# Designing an antibody Fv against an alphaproteobacterial STAS domain-containing protein

Target sequence: MSVHIADDVIRLEGACPVEEAETLLIALQQVPGRSVDISALASAHLAVIQVLFATRPNLVGSCANGFLETFVLPELRKGTG

Starting Fv, each chain numbered sequentially: VH: QVQLQQSGADLVRPGASVKLSCTASGFTITNSYIHWVKQRPEQGLEWIGRIYPSNGETKYAPKFQDKATLTADTSSNTAYLQLSSLTSEDTAVYYCGRSGFISSWGQGTTLTVSS VL: DIVMTQSQKLMSTSVGDRVSITCKASQIIESYVAWYQQKPGQSPKPLIYLASNRQTGVPDRFTGSGSGTDFTLTINNVQSDDLADYFCLQILQAPKTFGAGTKLELK

Backbone model:
């Protein structure tokens, strides 16, 4: 399981496939203030990335994936407060 | 830039109620959890509860369930902590904080309950 | 409730030393721990989140480690400015709970 829920934080762990995109969306819609911890994230399907752009949750941590950290996550961080 | 500005120190009588405020700047509280924490010198830090201001959803520590009421006014970007039936045990510094890791803290409000 | 135990209430050290402050959870909390510094008359200052991630602006001589139940805040090359109380917080589940704190003082 790549989406873990702890009170007001969601942790993304390992590879997040397309099947987890709906799970992530539902969790963020149910409790929109949840932070999303990406420190254990290795990769994510485009659908998961699209959920993050649609919901723009507060992101915590840095992931080890250089492509995500360089080209994707900075844009997500601009929209969070 | 992110700041939580709390109301000033307050001196109140036992048995009264008080409402402490926490106003955000640099972000809107609508989309953030706001946490409240009590600090006494000998008893340390105690988490009181949290509110999600957009829908008013709250969660309280059991020991504060009948003492504290969390509310928010999104139009003023302000969260509130109401304490009822005050006793000397309520004399403390109260902090508000932002998000699940409590990454931003207000400056604290000193409440003194004096007989 | 999850109890966070900081077994050392007071630690004495010297400038330049390495100090390790521990925090033990009463049950597995994975990495859902934050660390705070508090100086007299001030609000808590965030140092570490998710057990090992340094908050922005925190010097790299502060490091966090551990997972599961045993967590450590390490201060390398202690400075006089590091005199403060240090406490952990678990955020896995409500009620969120703090350790009782460890006061760091210089000899």
């Amino acid at each position: 399981m790549s989406v873990h829920i702890a009170d007001d934080v969601i942790r993304l762990e390992g590879a997040c496939p397309v099947e987890e995109a709906e799970t992530l969306l539902i969790a963020l819609q149910q409790v929109p203030g949840r932070s999303v911890d990406i420190s254990a994230l290795a990769s994510a399907h485009l659908a998961v990335i699209q959920v993050l752009f649609a919901t723009r949750p507060n992101l915590v941590g840095s992931c080890a994936n250089g492509f995500l950290e360089t080209f994707v996550l900075p844009e997500l961080r601009k929209g969070t407060g | 830039q992110v700041q939580l500005q709390q109301s000033g120190a307050d001196l109140v009588r036992p048995g009264a109620s008080v409402k402490l405020s926490c106003t955000a700047s640099g972000f809107t509280i609508t989309n953030s959890y706001i946490h409240w924490v009590k600090q006494r010198p000998e008893q340390g830090l105690e988490w009181i509860g949290r509110i999600y201001p957009s829908n008013g959803e709250t969660k309280y520590a059991p020991k504060f369930q009948d003492k504290a009421t969390l509310t928010a006014d999104t139009s003023s970007n302000t969260a509130y902590l109401q304490l009822s039936s005050l006793t000397s045990e309520d004399t403390a510094v109260y902090y508000c904080g932002r998000s699940g890791f409590i990454s931003s803290w207000g400056q604290g409000t000193t409440l003194t309950v004096s007989s | 409730d999850i109890v966070m135990t900081q077994s050392q209430k007071l630690m004495s050290t010297s400038v330049g030393d390495r100090v390790s402050i521990t925090c033990k959870a009463s049950q597995i909390i994975e990495s859902y721990v934050a660390w705070y510094q508090q100086k007299p008359g001030q609000s808590p200052k965030p140092l570490i989140y998710l057990a090992s991630n340094r908050q922005t602006g925190v010097p790299d001589r502060f490091t966090g480690s551990g997972s599961g139940t045993d967590f450590t805040l390490t201060i390398n090359n202690v400075q006089s400015d590091d005199l403060a109380d240090y406490f952990c917080l678990q955020i896995l589940q409500a009620p969120k709970t703090f350790g009782a704190g460890t006061k760091l003082e210089l000899k």

All structures and binding effects here are computed estimates, still awaiting experimental confirmation.

## 1. Heavy 59 and light 32

The swaps were heavy lysine 59 to arginine and light tyrosine 32 to isoleucine. The lysine had no steady contact; the tyrosine lay against target Ala6. Carrying both, the mutant was predicted to bind worse than the baseline, the starting design. No reliable pose emerged to explain why.

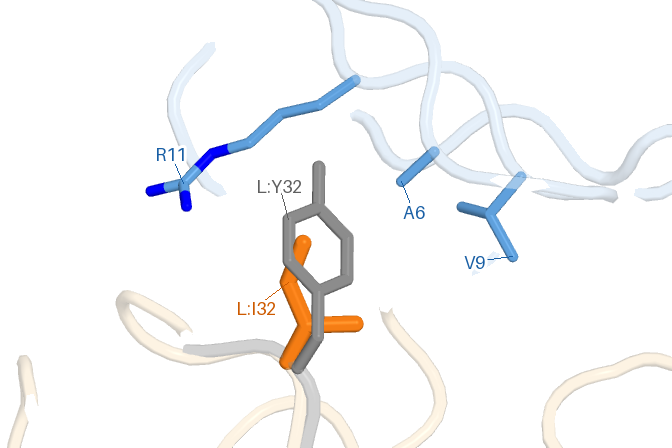
Light tyrosine 32 to isoleucine, overlaid on the baseline pose near target Ala6, Val9 and Arg11 (old side chain gray, new orange, target blue). In every panel, a dashed line is a polar contact in that particular model; some don't hold up in repeat predictions, and the text doesn't count them.

## 2. Heavy 52 and 98

Heavy tyrosine 52 to valine accompanied heavy arginine 98 to lysine. The tyrosine covered target Pro32 and Gly33; the arginine hydrogen-bonded to target Gly81's backbone. Given these swaps, the model expected diminished binding. The pose was uncertain, though valine may have been too short to replace the ring.

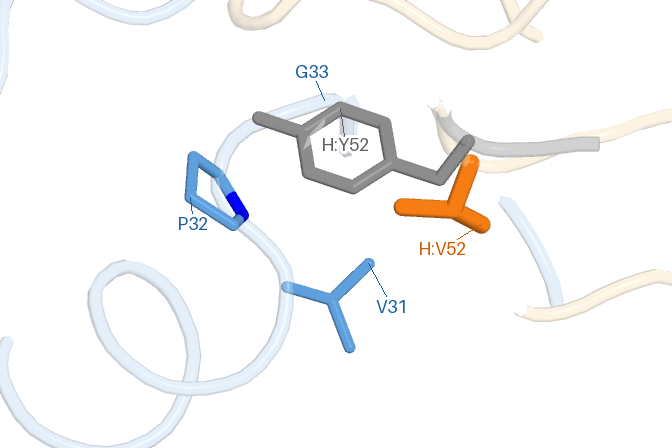
Heavy tyrosine 52 to valine, with target Val31, Pro32 and Gly33.

## 3. Light 50 and 94

This mutant took light leucine 50 to arginine and light alanine 94 to serine. The leucine rested on target Asp37; the alanine grazed target Asp7. Here the pair raised predicted binding and became the baseline.

Light Arg50 salt-bridged target Asp37 and hydrogen-bonded to target Ser39, despite lying against the like-charged target Arg11. Light Ser94 hydrogen-bonded to target Asp7 through backbone and side chain, while heavy Arg50 switched from target Asp7 to Asp8. Offering polar partners to these carboxylates probably helped, though neither swap was tested alone.

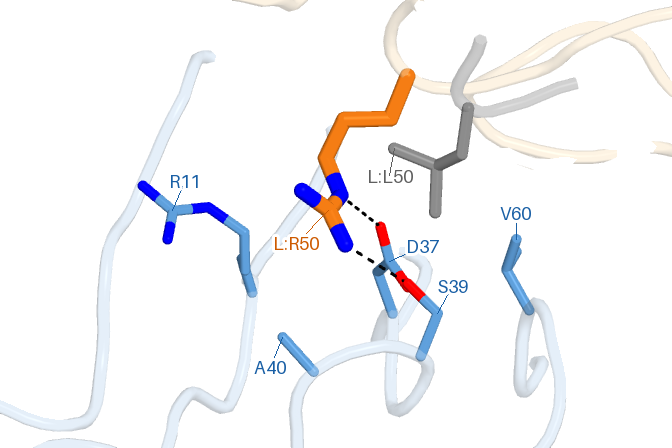
Light leucine 50 to arginine, with target Arg11, Asp37 and Ser39.

## 4. Heavy 98 and light 49

Heavy arginine 98 to lysine was paired with light tyrosine 49 to glycine. The arginine now bonded to target Thr80's backbone and touched Gly81; the tyrosine covered target Ser39, Val60 and Gly61. The predicted call was sharply reduced binding. No dependable pose resulted, but glycine plausibly left that patch bare.

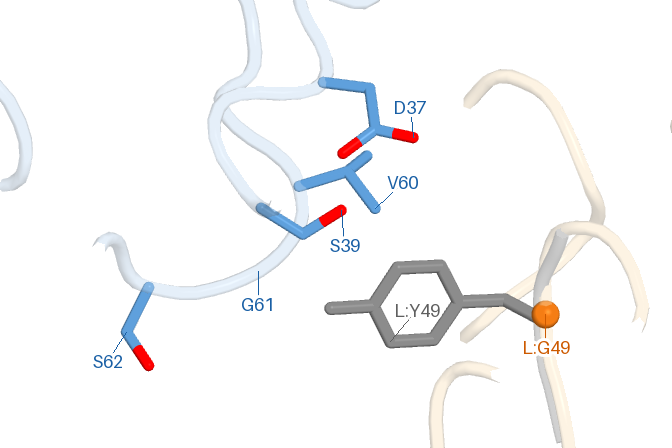
Light tyrosine 49 to glycine, overlaid on the baseline pose near target Ser39, Val60 and Gly61.

## 5. Heavy 52 and 101

Heavy tyrosine 52 to valine joined heavy phenylalanine 101 to asparagine. The rings lay on target Pro32 and Gly33, and on target Val9, respectively. Predicted affinity stood far below the baseline's. The mutant could not be placed confidently; removing two rings likely cost nonpolar contact.

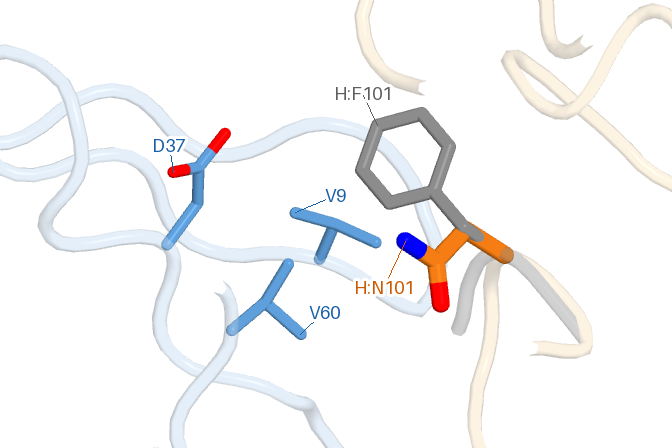
Heavy phenylalanine 101 to asparagine, overlaid on the baseline pose near target Val9.

## 6. Heavy 33

The only swap was heavy tyrosine 33 to phenylalanine, where the ring met target Asp8, Val31 and Gly33. Built from the baseline, this mutant was predicted to be much the stronger binder and replaced it. Phenylalanine touched the same residues, so contacts did not explain the gain. Perhaps the hydroxyl had been costly to bury.

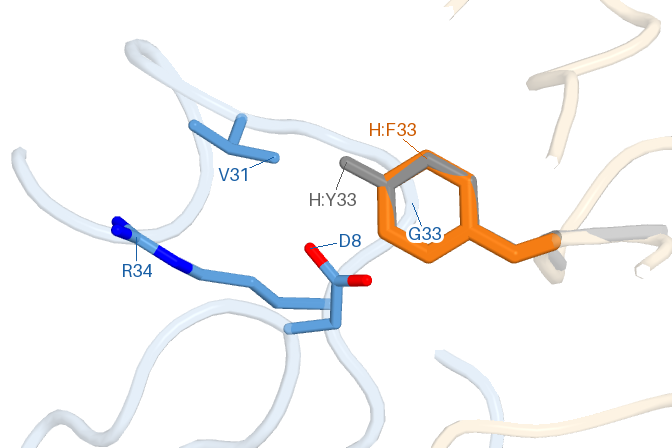
Heavy tyrosine 33 to phenylalanine, with target Asp8, Val31 and Gly33.

## 7. Heavy 32 and light 32

Heavy serine 32 to glutamine came with light tyrosine 32 to aspartate. The serine touched target Asn58; the tyrosine met target Ala6 and hydrogen-bonded to Arg11. Carrying these, the Fv was predicted to bind far worse than the baseline.

The glutamine added a bond to target Thr80's backbone, and the aspartate salt-bridged target Arg11. Those gains apparently could not offset losing the ring on target Ala6 and heavy Ser99's bond to target Ser35.

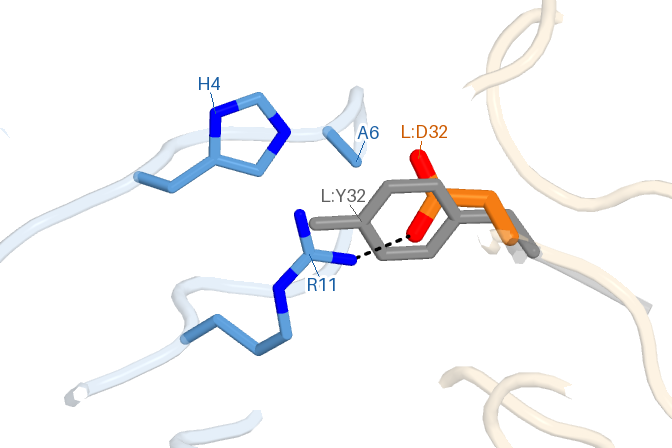
Light tyrosine 32 to aspartate, with target Ala6 and Arg11.

## 8. Heavy 52 and light 53

The swaps were heavy tyrosine 52 to glutamine, on target Pro32 and Gly33, and light asparagine 53 to glutamate, which brushed target Ser39. Given both, the model expected greatly diminished binding. The glutamine touched target Val31 and bonded to Gly33's backbone but left Pro32. The glutamate met target Ser39, which light Tyr49 released. Polar contacts seemed poor substitutes for ring packing.

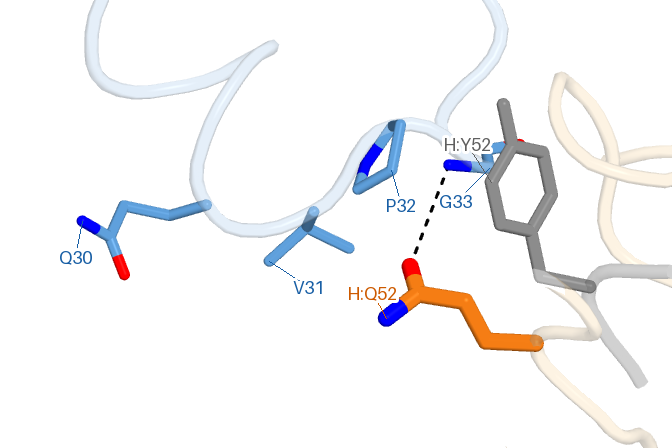
Heavy tyrosine 52 to glutamine, with target Val31, Pro32 and Gly33.

## 9. Heavy 28 and 50

Heavy threonine 28 to isoleucine accompanied heavy arginine 50 to isoleucine. The threonine shared a backbone hydrogen bond with target Gly79; the arginine salt-bridged target Asp8. Here predicted binding fell steeply. The pose was unresolved, but isoleucine could not have supplied that salt bridge.

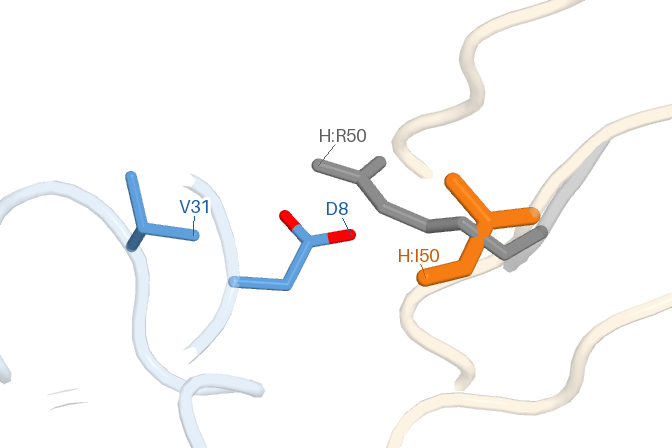
Heavy arginine 50 to isoleucine, overlaid on the baseline pose near target Asp8 and Val31.

## 10. Heavy 35 and 99

This mutant combined heavy histidine 35 to asparagine and heavy serine 99 to asparagine. The histidine skimmed target Asp8; the serine hydrogen-bonded to target Ser35 and Asn58. The prediction was strongly reduced binding. No trustworthy pose emerged; asparagine may have fitted the serine's bonding geometry poorly.

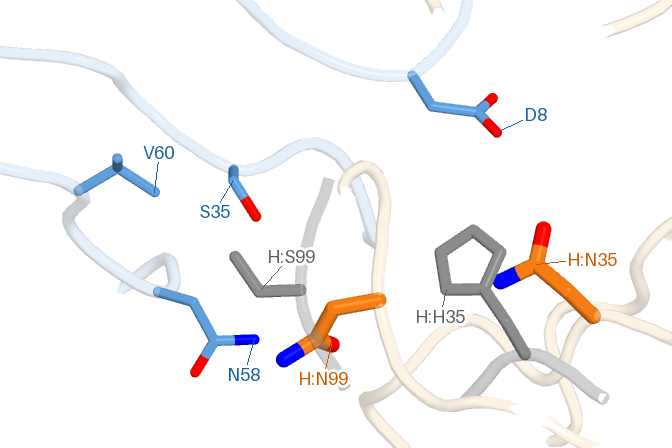
Heavy serine 99 and histidine 35, each to asparagine, with target Asp8, Ser35 and Asn58.

## 11. Heavy 52 and light 93

Heavy tyrosine 52 to leucine joined light glutamine 93 to tryptophan. The tyrosine covered target Pro32 and Gly33; the glutamine scarcely reached target Asp7. Computed affinity stood far below the baseline's. Placement was uncertain, but leucine, like valine and glutamine, lacked a flat face for the proline.

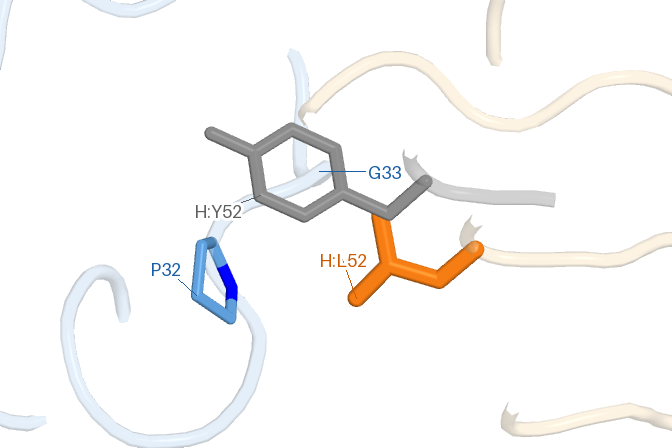
Heavy tyrosine 52 to leucine, with target Pro32 and Gly33.

## 12. Heavy 33 and light 93

Heavy phenylalanine 33 to glutamate came with light glutamine 93 to leucine. The ring met target Asp8, Val31 and Gly33; the glutamine grazed target Asp7. This mutant was modelled as much the weaker binder. The leucine remained peripheral, while the glutamate lost the ring's packing and sat near target Asp8, suggesting charge repulsion.

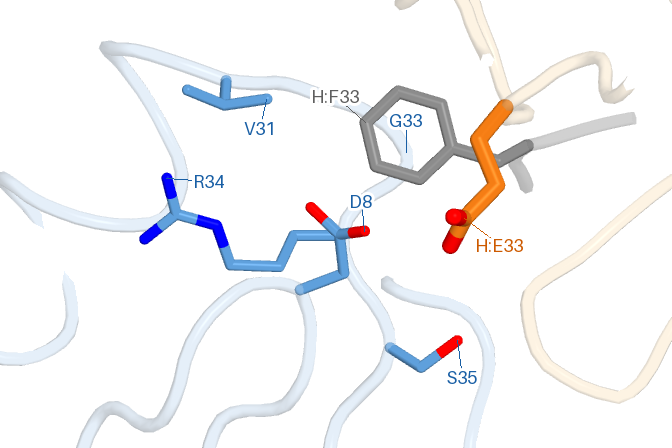
Heavy phenylalanine 33 to glutamate, with target Asp8, Val31 and Gly33.

## 13. Heavy 33

Heavy phenylalanine 33 to lysine alone replaced the ring on target Asp8, Val31 and Gly33. Carrying it, the Fv was predicted to bind far worse than the baseline. No convincing pose formed. Even a charge complementary to target Asp8 fared badly, suggesting that this site favored a nonpolar ring.

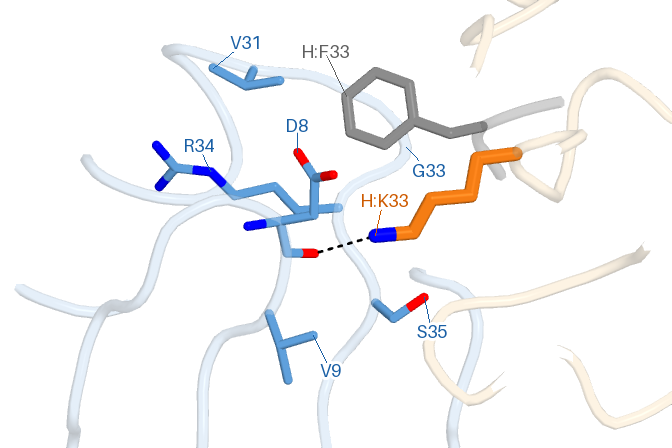
Heavy phenylalanine 33 to lysine, with target Asp8, Val31 and Gly33.

## 14. Heavy 99 and light 92

The swaps were heavy serine 99 to alanine and light leucine 92 to threonine. The serine bonded to target Ser35 and Asn58; the leucine brushed target Ala6 and Asp7. Given these, expected binding was greatly diminished. The threonine stayed marginal, the alanine held no steady contact, and the pose shifted, breaking heavy Gly100's backbone bond to target Ser35. The serine hydroxyl may have anchored this loop.

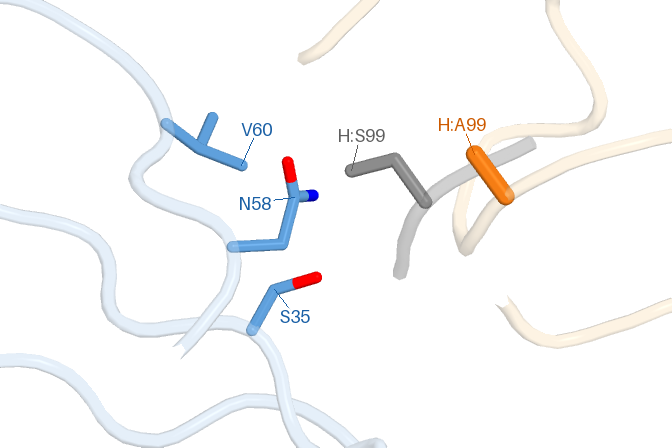
Heavy serine 99 to alanine, with target Ser35 and Asn58.

## 15. Heavy 27 and light 94

Heavy phenylalanine 27 to glutamine accompanied light serine 94 to isoleucine. The ring touched target Thr80; the serine hydrogen-bonded to target Asp7. Here predicted binding dropped sharply. The glutamine lost contact, the isoleucine merely leaned on target Asp7, and heavy Lys59 lost its salt bridge there, although heavy Arg50 gained one. Either swap could have been responsible.

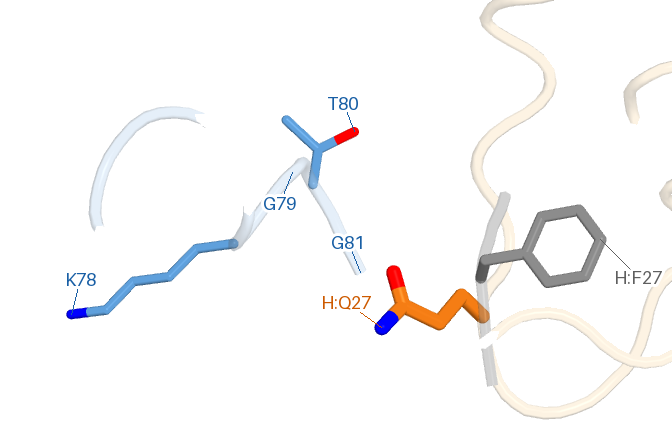
Heavy phenylalanine 27 to glutamine, with target Gly79, Thr80 and Gly81.

## 16. Heavy 27 and light 92

Heavy phenylalanine 27 to leucine joined light leucine 92 to phenylalanine. The former touched target Thr80; the latter skimmed target Ala6 and Asp7. The predicted call was enhanced binding, making this the baseline. Heavy Leu27 spanned target Gly79, Thr80 and Gly81, while light Phe92 stayed marginal. A branched nonpolar chain may have fitted the target's tail better, though neither swap was isolated.

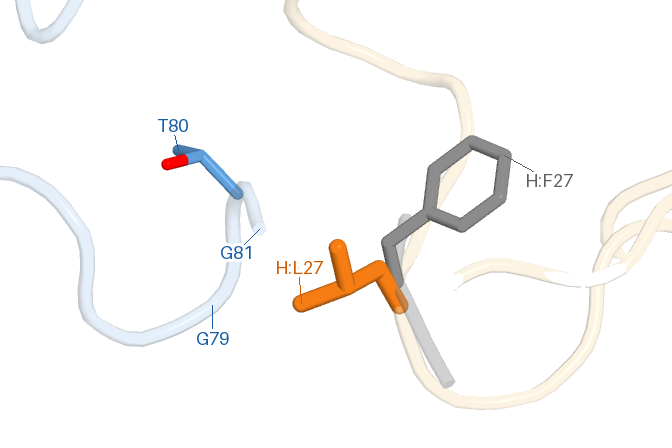
Heavy phenylalanine 27 to leucine, with target Gly79, Thr80 and Gly81.

## 17. Light 49

Light tyrosine 49 to aspartate changed a framework residue resting on target Ser39 and Val60. Predicted affinity stood far below the baseline's. The aspartate hardly reached target Val60, and heavy Ser99 lost its bond to target Ser35. As with glycine, a small residue probably could not cover this patch.

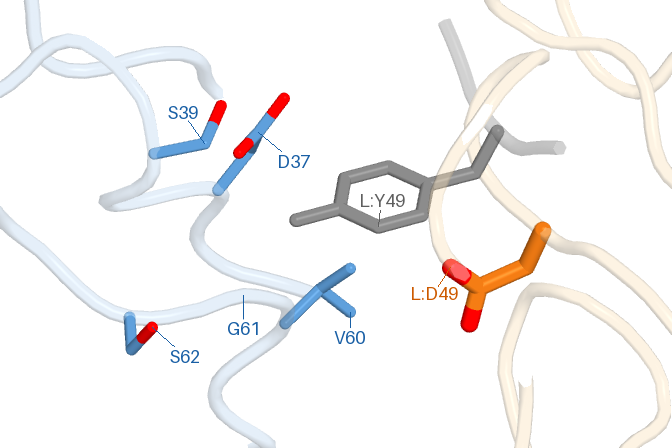
Light tyrosine 49 to aspartate, with target Ser39 and Val60.

## The overall best design

Mutant 16 was best, predicted to bind far better than the start, with a confidently modelled interface. It carried heavy Leu27 and Phe33 and light Arg50, Phe92 and Ser94.

Final sequence: VH: QVQLQQSGADLVRPGASVKLSCTASGLTITNSFIHWVKQRPEQGLEWIGRIYPSNGETKYAPKFQDKATLTADTSSNTAYLQLSSLTSEDTAVYYCGRSGFISSWGQGTTLTVSS VL: DIVMTQSQKLMSTSVGDRVSITCKASQIIESYVAWYQQKPGQSPKPLIYRASNRQTGVPDRFTGSGSGTDFTLTINNVQSDDLADYFCLQIFQSPKTFGAGTKLELK

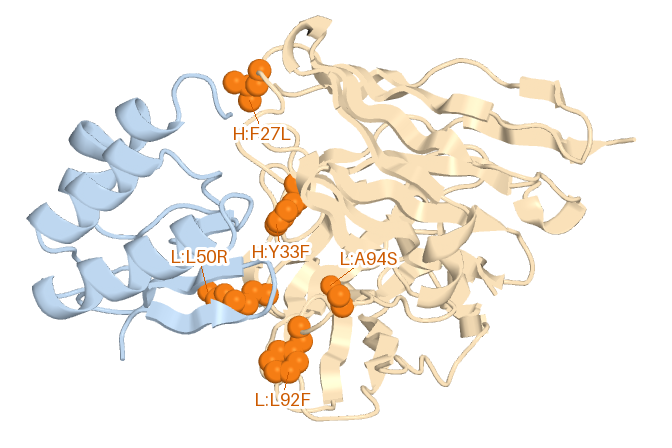
The final complex, target pale blue and binder pale orange, with side chains changed from the start as orange spheres.

## What the target wanted

The predictions favored rings on the target's nonpolar patches: heavy Phe33 on Val31 and Gly33, and light Tyr49 on Val60. Paired swaps also supported heavy Tyr52 on target Pro32, heavy Phe101 on target Val9, light Tyr32 on target Ala6, and heavy Leu27 along the target's tail.

Favored designs met target Asp7 and Asp8 with heavy Arg50 and Lys59 and light Ser94 and Lys96, and target Asp37 with light Arg50. They kept heavy Ser99 bonded to target Ser35 and Asn58, and heavy Arg98 to the tail's backbone.

The predictions argued against either charge at heavy 33, shrinking light 49, removing polar partners from the target's aspartates, and trading interface rings for new hydrogen bonds or salt bridges.